Swaps in an antibody Fv against UPF0346 protein AMD00_10415

The target was UPF0346 protein AMD00_10415 from Bacillales, possibly a single domain of it.

Target sequence: MNQSFYSYVQTFRGGGKNDEKSMFAEAAFHDHSFPKQSTDFHILSRYIEEKVDEEMSARVFDELWYLYELKYN

Starting Fv, numbered sequentially along each chain (H: heavy, L: light; target residues carry no prefix): VH: QVQLQQSGAEVKKPGESLKISCEASGYDFNSSFIGWVRQMPGKGLEWMGIIYPGDSETRYSPPFQGQVTITADRSITTAYLEWSSLKASDTAMYYCARHDFEQPFKGLDPWGQGTLVTVSS VL: DIQMTQSPDSLAVSLGERATINCESSQTLLNSARNKNYLAWYQQKPGQPPKLLISWGSTRESGVPDRFSGSGSGTSFTLTISSLQAEDVAVYYCQQTLSTIATFGQGTRLEIK

Predicted structure:
Amino acid sequence: MNQSFYSYVQTFRGGGKNDEKSMFAEAAFHDHSFPKQSTDFHILSRYIEEKVDEEMSARVFDELWYLYELKYN
Amino acid sequence: QVQLQQSGAEVKKPGESLKISCEASGYDFNSSFIGWVRQMPGKGLEWMGIIYPGDSETRYSPPFQGQVTITADRSITTAYLEWSSLKASDTAMYYCARHDFEQPFKGLDPWGQGTLVTVSS
Amino acid sequence: DIQMTQSPDSLAVSLGERATINCESSQTLLNSARNKNYLAWYQQKPGQPPKLLISWGSTRESGVPDRFSGSGSGTSFTLTISSLQAEDVAVYYCQQTLSTIATFGQGTRLEIK
Repeated sequence: MNQSFYSYVQTFRGGGKNDEKSMFAEAAFHDHSFPKQSTDFHILSRYIEEKVDEEMSARVFDELWYLYELKYN
Repeated sequence: QVQLQQSGAEVKKPGESLKISCEASGYDFNSSFIGWVRQMPGKGLEWMGIIYPGDSETRYSPPFQGQVTITADRSITTAYLEWSSLKASDTAMYYCARHDFEQPFKGLDPWGQGTLVTVSS
Repeated sequence: DIQMTQSPDSLAVSLGERATINCESSQTLLNSARNKNYLAWYQQKPGQPPKLLISWGSTRESGVPDRFSGSGSGTSFTLTISSLQAEDVAVYYCQQTLSTIATFGQGTRLEIK
């Protein structure tokens, strides 16, 4: 499967303001600099750490990444 | 408190099917992962595979792909490991273990008590 | 798959002495952005399931005595028991936690000399 992490994350949009994964997805959608083609954990993890966005926290990223890897790796 | 209770020991013959269980309690079953680990007599730990009960997605280590099936039943908070046709080489202790959805890189805690499966003619 | 290799396979150490167990991975386990290594250590005593000792390469789990420490980074890791006690007789395993295929090392049997 050749789905990027960004594409997977977008499937979480529309969940509401109390859903942290949905909020992450919305923030990523509006982030024009997000690495949309990447499937690389280290590239994405570094991006999240350097971005320092409260709605794209490292903790929520880890949850989404683990689900992504489980499904597509 | 978080607990994993496994089904009891099994004595089987080659060719028979078997399904062993791992019942979870004390946490939100849909929000954690359950992994299965084999330990053959006198040998080390082998990662078999993992399930996310929230959506039933699974991933197997290559030696176990197609050899076993991992499933979960959310209504009774139980994960399963199943063989359609046991071999003598399946004789081992089988553990289930959990890791926290929010800290998936932390490691496995807790572990079930183990289910001894003996397969002999 | 990430391969994990432990050394030695077995080790005998006198009471009160230092025990050192090594673990090597075929790929880096370091997330350099976070300075975290995705490596766990387990203790398994006879007749018991494994017990998580160390997370993220160096973080002791609750209830684990401070004589246990984890160190190393990247591809090379060490579990150290600074003053061996009788109850430390066990098999010790490392595990990489970076992948959902979370492979273990082959184990190191620790005994009292």

Every structure and binding outcome here was computed, and none was measured.

1. For the H:S31N + H:F101P + L:L30S mutant, the predicted strength of binding grew. In CDR-H3, H:F101 had lain against K21, E63 and L67, whereas the smaller proline kept only E63. H:N31 in CDR-H1 just reached K21 and E63, and L:S30 in CDR-L1 grazed H42 as the leucine had. Removing an aromatic ring from between two charged residues may have helped, though the three swaps could not be separated. The mutant became the current lead.

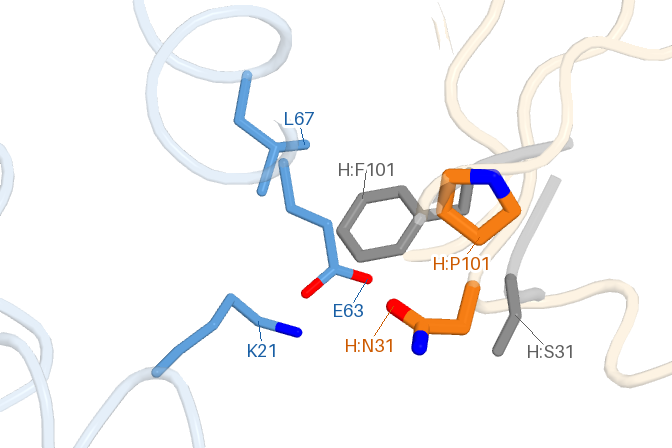
H:F101P and H:S31N with K21, E63 and L67, showing old side chains in gray, new ones in orange and target residues in blue. Only one of the repeated predictions is pictured each time, with dashes for its possible hydrogen bonds; the discussion ignores those that don't recur across predictions.

2. The predicted binding call for H:P101L + H:E102R was a gain. Leucine kept the E63 contact and recovered L67, a natural partner for an aliphatic side chain. Next door, H:E102 had formed a salt bridge with the target's R59 while sitting near the like-charged E20. Arginine gave up that bridge and put a positive charge beside R59, so its contacts offered no clear explanation for the gain. Both swaps were carried forward.

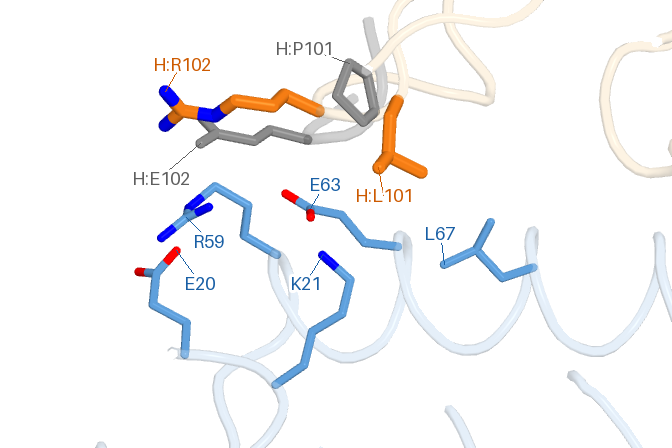
H:E102R and H:P101L with E20, K21, R59, E63 and L67.

3. H:F33L + H:H99I, when placed in the current lead, shifted predicted binding favorably. H:F33 in CDR-H1 had spanned Y66, L67 and L70, and leucine touched Y66 alone. In CDR-H3, H:H99 had only brushed Y66, while isoleucine packed against it. Two aliphatic side chains plausibly fitted this tyrosine ring better than a phenyl and a polar imidazole had, even with fewer target residues covered. The pair joined the current lead.

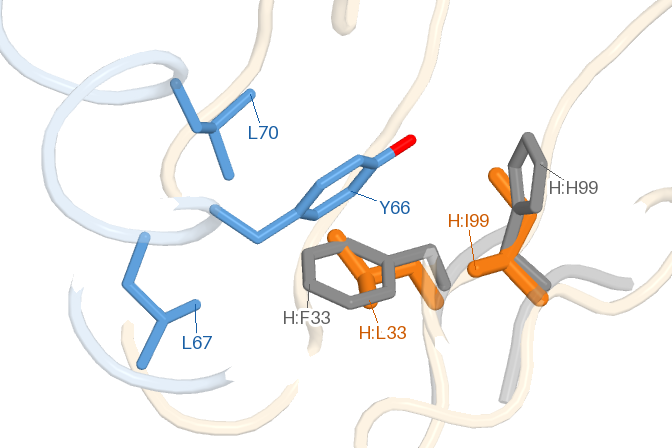
H:F33L and H:H99I with Y66, L67 and L70.

4. The H:N31S + L:S99T + L:T100V mutant's predicted affinity was roughly maintained. Neither residue at H:31 held a steady contact. In CDR-L3, L:T99 lost the serine's hydrogen bond to E69, but L:V100 reproduced the threonine's packing on Y66, E69 and L70 and its backbone hydrogen bond to E69. Valine has threonine's shape without the hydroxyl, suggesting that shape and backbone were what counted there. The current lead was kept.

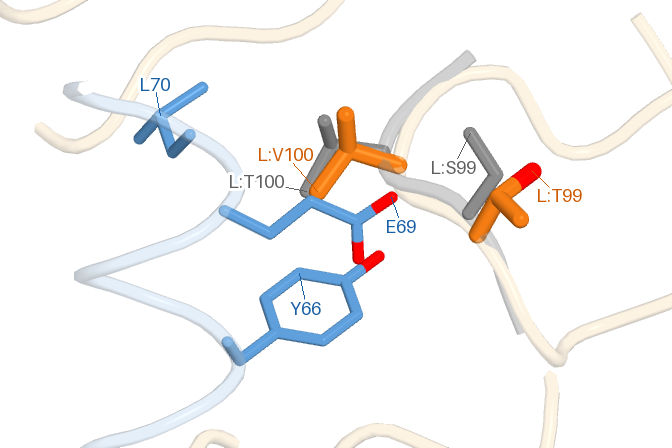
L:T100V and L:S99T with Y66, E69 and L70.

5. For H:Y52F + H:F105W + L:R34V, the modelled strength of binding shrank sharply. L:R34 in CDR-L1 had formed salt bridges with E49 and D62, hydrogen-bonded to S45 and leaned on A58; valine held none of these. The pose shifted, with H:W105 in CDR-H3 meeting Y66 and E69 where phenylalanine had contacted F41, D62 and Y66. H:F52 in CDR-H2 added L70 and K71 to its L67 contact. The missing charge and the bulkier ring were both plausible causes, and the mutant was dropped.

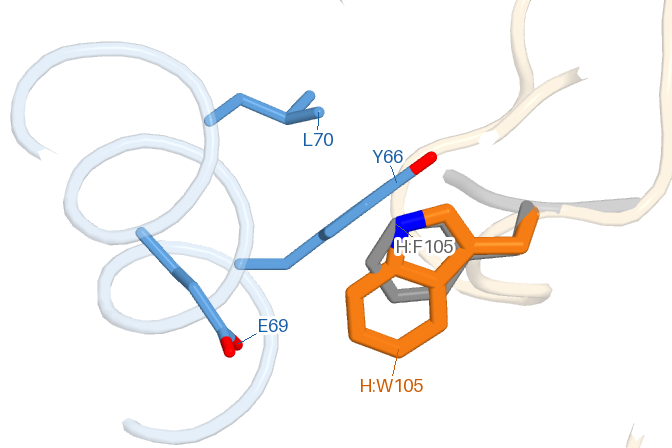
H:F105W with Y66, E69 and L70, the old binder laid onto the new pose.

6. The computed binding call for H:L33M + H:P104H + L:T100E was a large loss. No reliable pose emerged, so only the old contacts could be read. H:L33 had rested on Y66, H:P104 on D62 and Y66, and L:T100 on Y66, E69 and L70. Glutamate beside E69 could have been repelled, and replacing proline could have loosened CDR-H3, but both ideas remained conjecture. None of the swaps was kept.

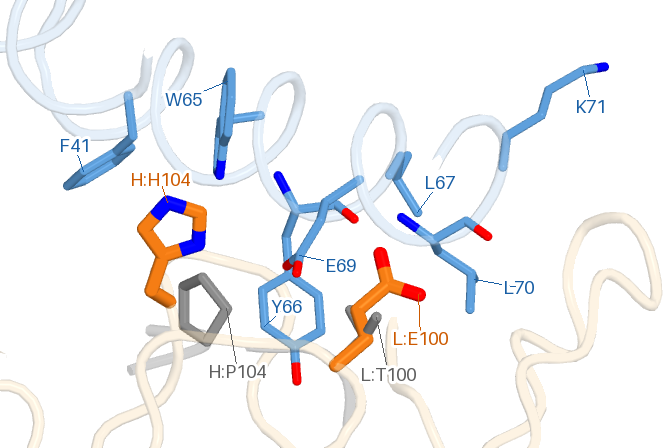
L:T100E and H:P104H laid onto the earlier design's pose, with F41, W65, Y66, L67, E69, L70 and K71.

7. H:F105Y + L:Y38L, placed in the current lead, shifted predicted binding unfavorably. H:Y105 retained the phenylalanine's partners, F41, D62 and Y66, and L:L38 in CDR-L1 still touched F41. The contacts therefore did not account for the loss. A hydroxyl may have been awkward near D62, or leucine may have covered F41 less well than a ring. The current lead stood.

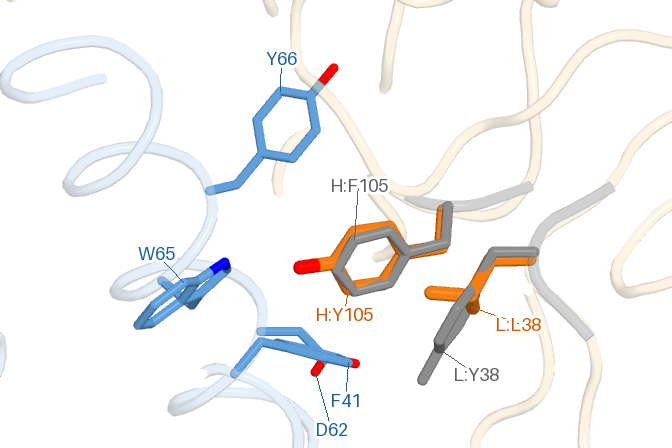
H:F105Y and L:Y38L with F41, D62, W65 and Y66.

8. The H:I99H + H:L101F + H:R102E mutant's predicted affinity decreased greatly. These swaps restored the starting CDR-H3. Histidine made only glancing contact with Y66, where isoleucine had packed, and H:F101 left Y66 for K21 while keeping E63 and L67. H:E102 sat near the like-charged E63, with no salt bridge to the target's R59. Thinner cover on Y66 and acid facing acid could each have contributed. The redesigned loop stayed.

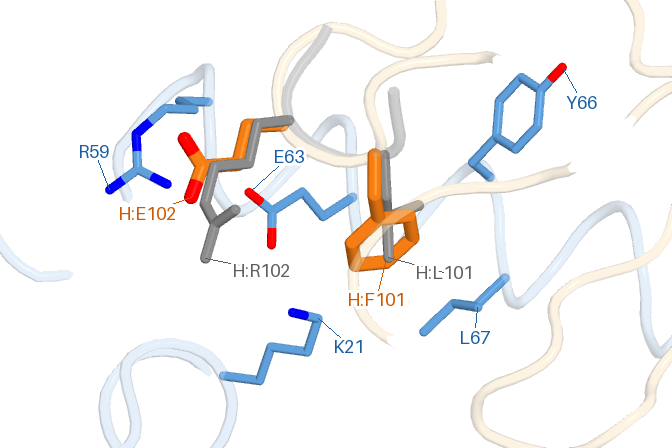
H:L101F and H:R102E with K21, R59, E63, Y66 and L67.

9. For H:R102K + L:A33G + L:Y38F, the predicted strength of binding persisted at about the same level. H:K102 formed new salt bridges with E20 and E63 but, like arginine, remained near the target's R59. L:G33 in CDR-L1 gave up most of the alanine's contact with R46 and E49. L:F38 packed on F41 as tyrosine had, suggesting that the hydroxyl was dispensable. Small gains and losses may have cancelled, and the current lead was unchanged.

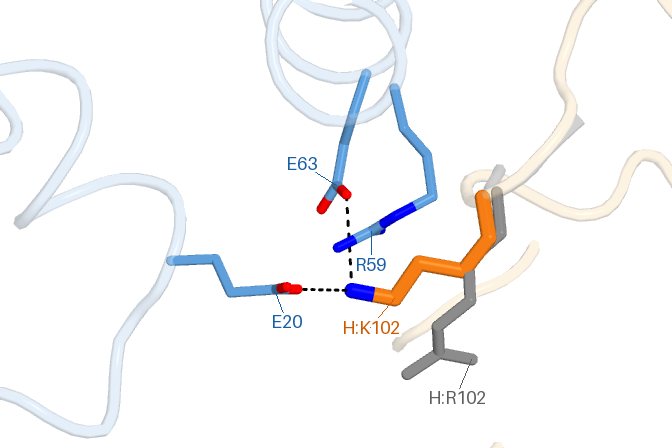
H:R102K with E20, R59 and E63.

10. The predicted binding call for H:Y52H + H:L101F was a loss. H:H52 still touched L67, though with a smaller, more polar ring less suited to a leucine. H:F101 again traded Y66 for K21. Phenylalanine at this position had now appeared in two mutants with weaker predicted binding, which made it suspect, although neither isolated it. The mutant was set aside.

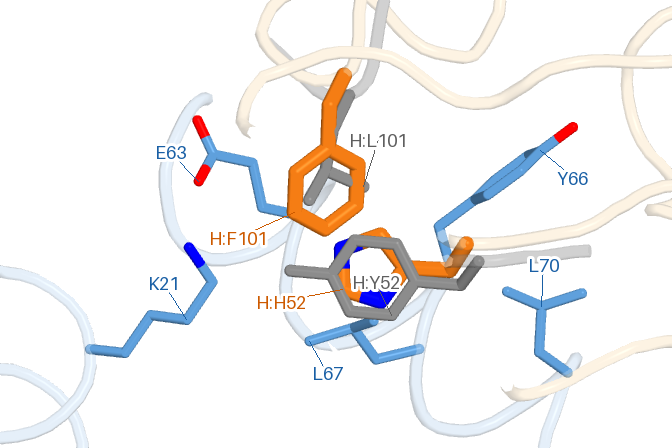
H:L101F and H:Y52H with K21, E63, Y66, L67 and L70.

11. H:E57H + H:R59W + L:S32T moved the current lead's modelled binding in an unfavorable direction. In CDR-H2, H:R59 had formed a salt bridge with E69 and engaged the terminal N73 through packing and a hydrogen bond to its backbone. Tryptophan merely skimmed L70 and N73. H:H57 kept the glutamate's contacts with L70 and K71 and added a hydrogen bond to the L70 backbone, while L:T32 stayed as marginal to R46 as serine had been. Losing the arginine seemed the likeliest cost, and nothing was carried forward.

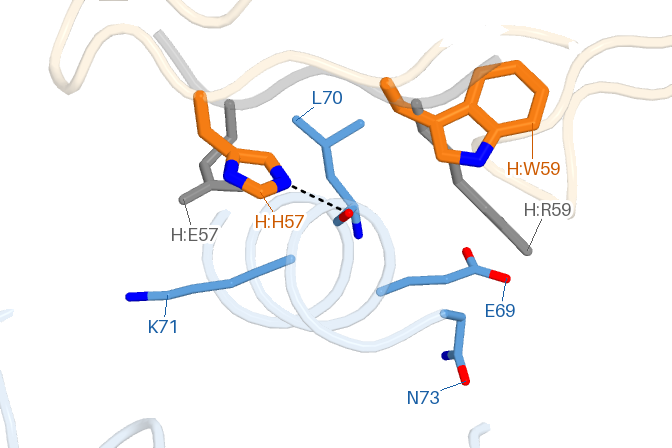
H:E57H and H:R59W with E69, L70, K71 and N73.

12. The L:L98Y + L:S99N mutant's computed affinity was essentially maintained. L:Y98 in CDR-L3 preserved the leucine's packing on F41 and added a hydrogen bond to H42. L:N99 lost the serine's hydrogen bond to E69, while neighboring L:T100 gained one. This edge of the interface appeared to accept different polar arrangements. The current lead remained in place.

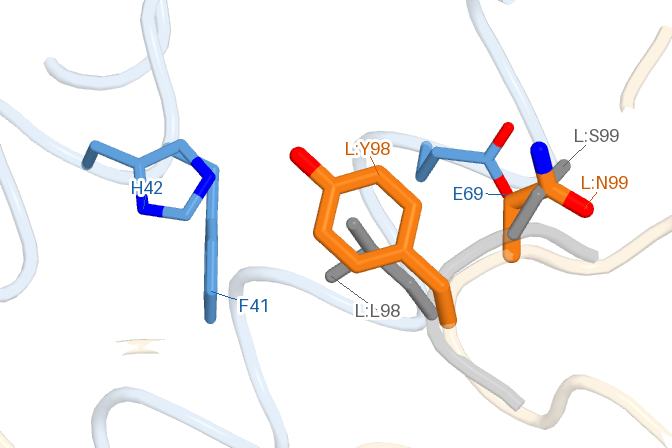
L:L98Y and L:S99N with F41, H42 and E69.

13. For H:L101S + L:S99N, the expected strength of binding held about steady. H:S101 let go of Y66 and L67 but stayed against E63 and hydrogen-bonded to it, perhaps offsetting the lost packing. L:N99 again lay only loosely against Y66 and E69. Hydrophobic bulk thus seemed optional at H:101, and lost Y66 contact alone was unlikely to explain the phenylalanine results. Neither swap was adopted.

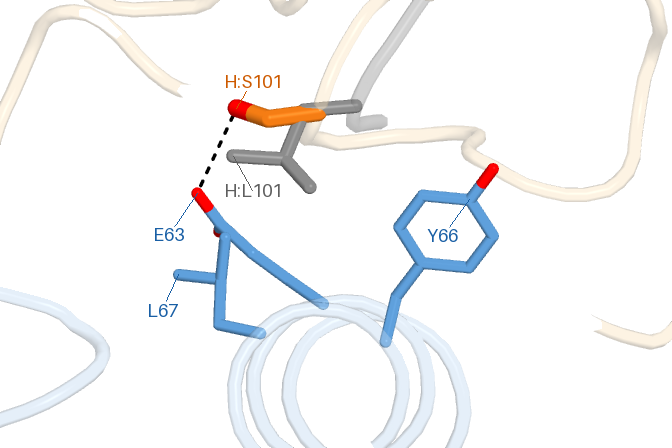
H:L101S with E63, Y66 and L67.

14. The predicted binding call for H:R59Y + H:F105R was a steep loss. Like tryptophan earlier, H:Y59 hardly reached L70 and N73 and could not replace the salt bridge to E69. H:R105 kept F41 but lost D62 and Y66, forming no salt bridge despite the nearby aspartate. A flexible, charged chain was probably a poor substitute for a ring between two target aromatics, though the swaps were not separated. The mutant was discarded.

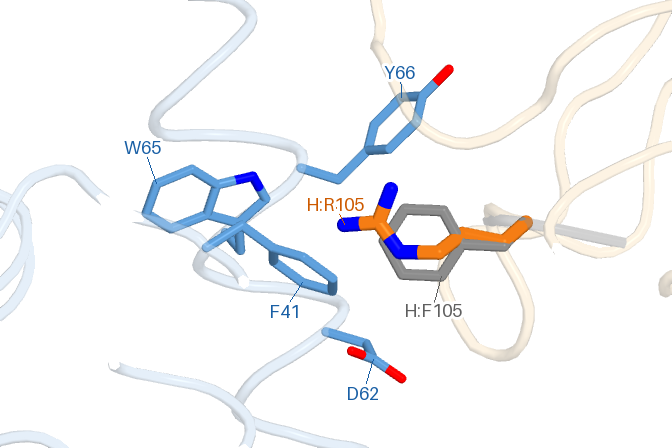
H:F105R with F41, D62, W65 and Y66.

15. H:L101V + H:R102S, when placed in the current lead, left predicted binding about where it was. Valine kept E63 and L67 but fell short of Y66. H:S102 removed the positive charge beside the target's R59 and made only faint contact with R59 and E63. With arginine, lysine and serine all accommodated, avoiding glutamate may have mattered more than supplying a base. The current lead was retained.

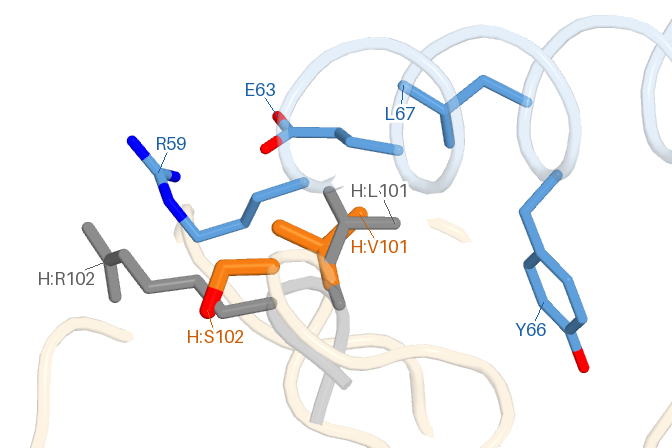
H:L101V and H:R102S with R59, E63, Y66 and L67.

16. The H:Y52F + L:A33L mutant's predicted affinity was largely maintained. H:F52 packed on L67 just as tyrosine had, and L:L33 met the same R46 and E49 as alanine. The H:Y52 hydroxyl appeared unnecessary, which pointed to the other two swaps as the likelier source of the loss in mutant 5. The current lead was not replaced.

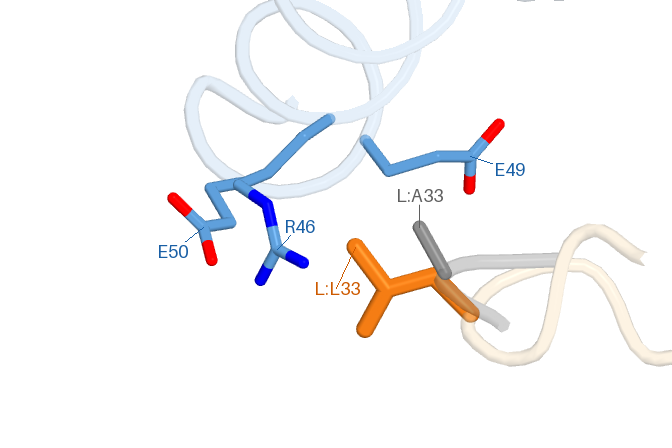
L:A33L with R46, E49 and E50.

The best design overall was mutant 3, which had a confidently modelled interface and was predicted to bind far better than the start. It carried H:S31N + H:F33L + H:H99I + H:F101L + H:E102R + L:L30S.

Final sequence: VH: QVQLQQSGAEVKKPGESLKISCEASGYDFNNSLIGWVRQMPGKGLEWMGIIYPGDSETRYSPPFQGQVTITADRSITTAYLEWSSLKASDTAMYYCARIDLRQPFKGLDPWGQGTLVTVSS VL: DIQMTQSPDSLAVSLGERATINCESSQTLSNSARNKNYLAWYQQKPGQPPKLLISWGSTRESGVPDRFSGSGSGTSFTLTISSLQAEDVAVYYCQQTLSTIATFGQGTRLEIK

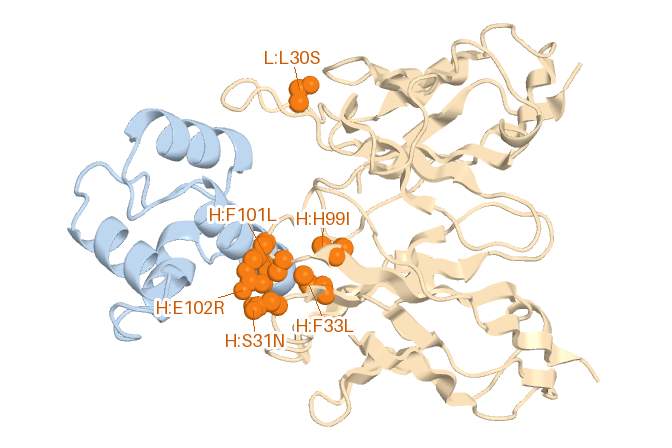
The whole final complex, with the target in pale blue, the binder in pale orange and side chains that differ from the start as orange spheres.

The predictions favored nonpolar cover for the target's helical patch of F41, Y66, L67 and L70. Y66 was central, surrounded by H:L33, H:I50, H:I99, H:L101, H:P104, H:F105 and L:T100. Phenylalanine was preferred at H:105, spanning F41 and Y66, while tyrosine or phenylalanine served at H:52 and L:38, and threonine or valine at L:100. Around that core, the predictions favored two arginines, L:R34 facing E49 and D62, and H:R59 facing E69 and N73. There was latitude at L:33, L:98 and L:99, and room for leucine, valine or serine at H:101 and for arginine, lysine or serine at H:102.

The changes to avoid, all inferred from combined swaps, were removing either of the two arginines, putting tryptophan, tyrosine or arginine at H:105, and returning to histidine at H:99 or phenylalanine at H:101. Glutamate at H:102 or L:100, facing the target's own acids, also accompanied much weaker predicted binding.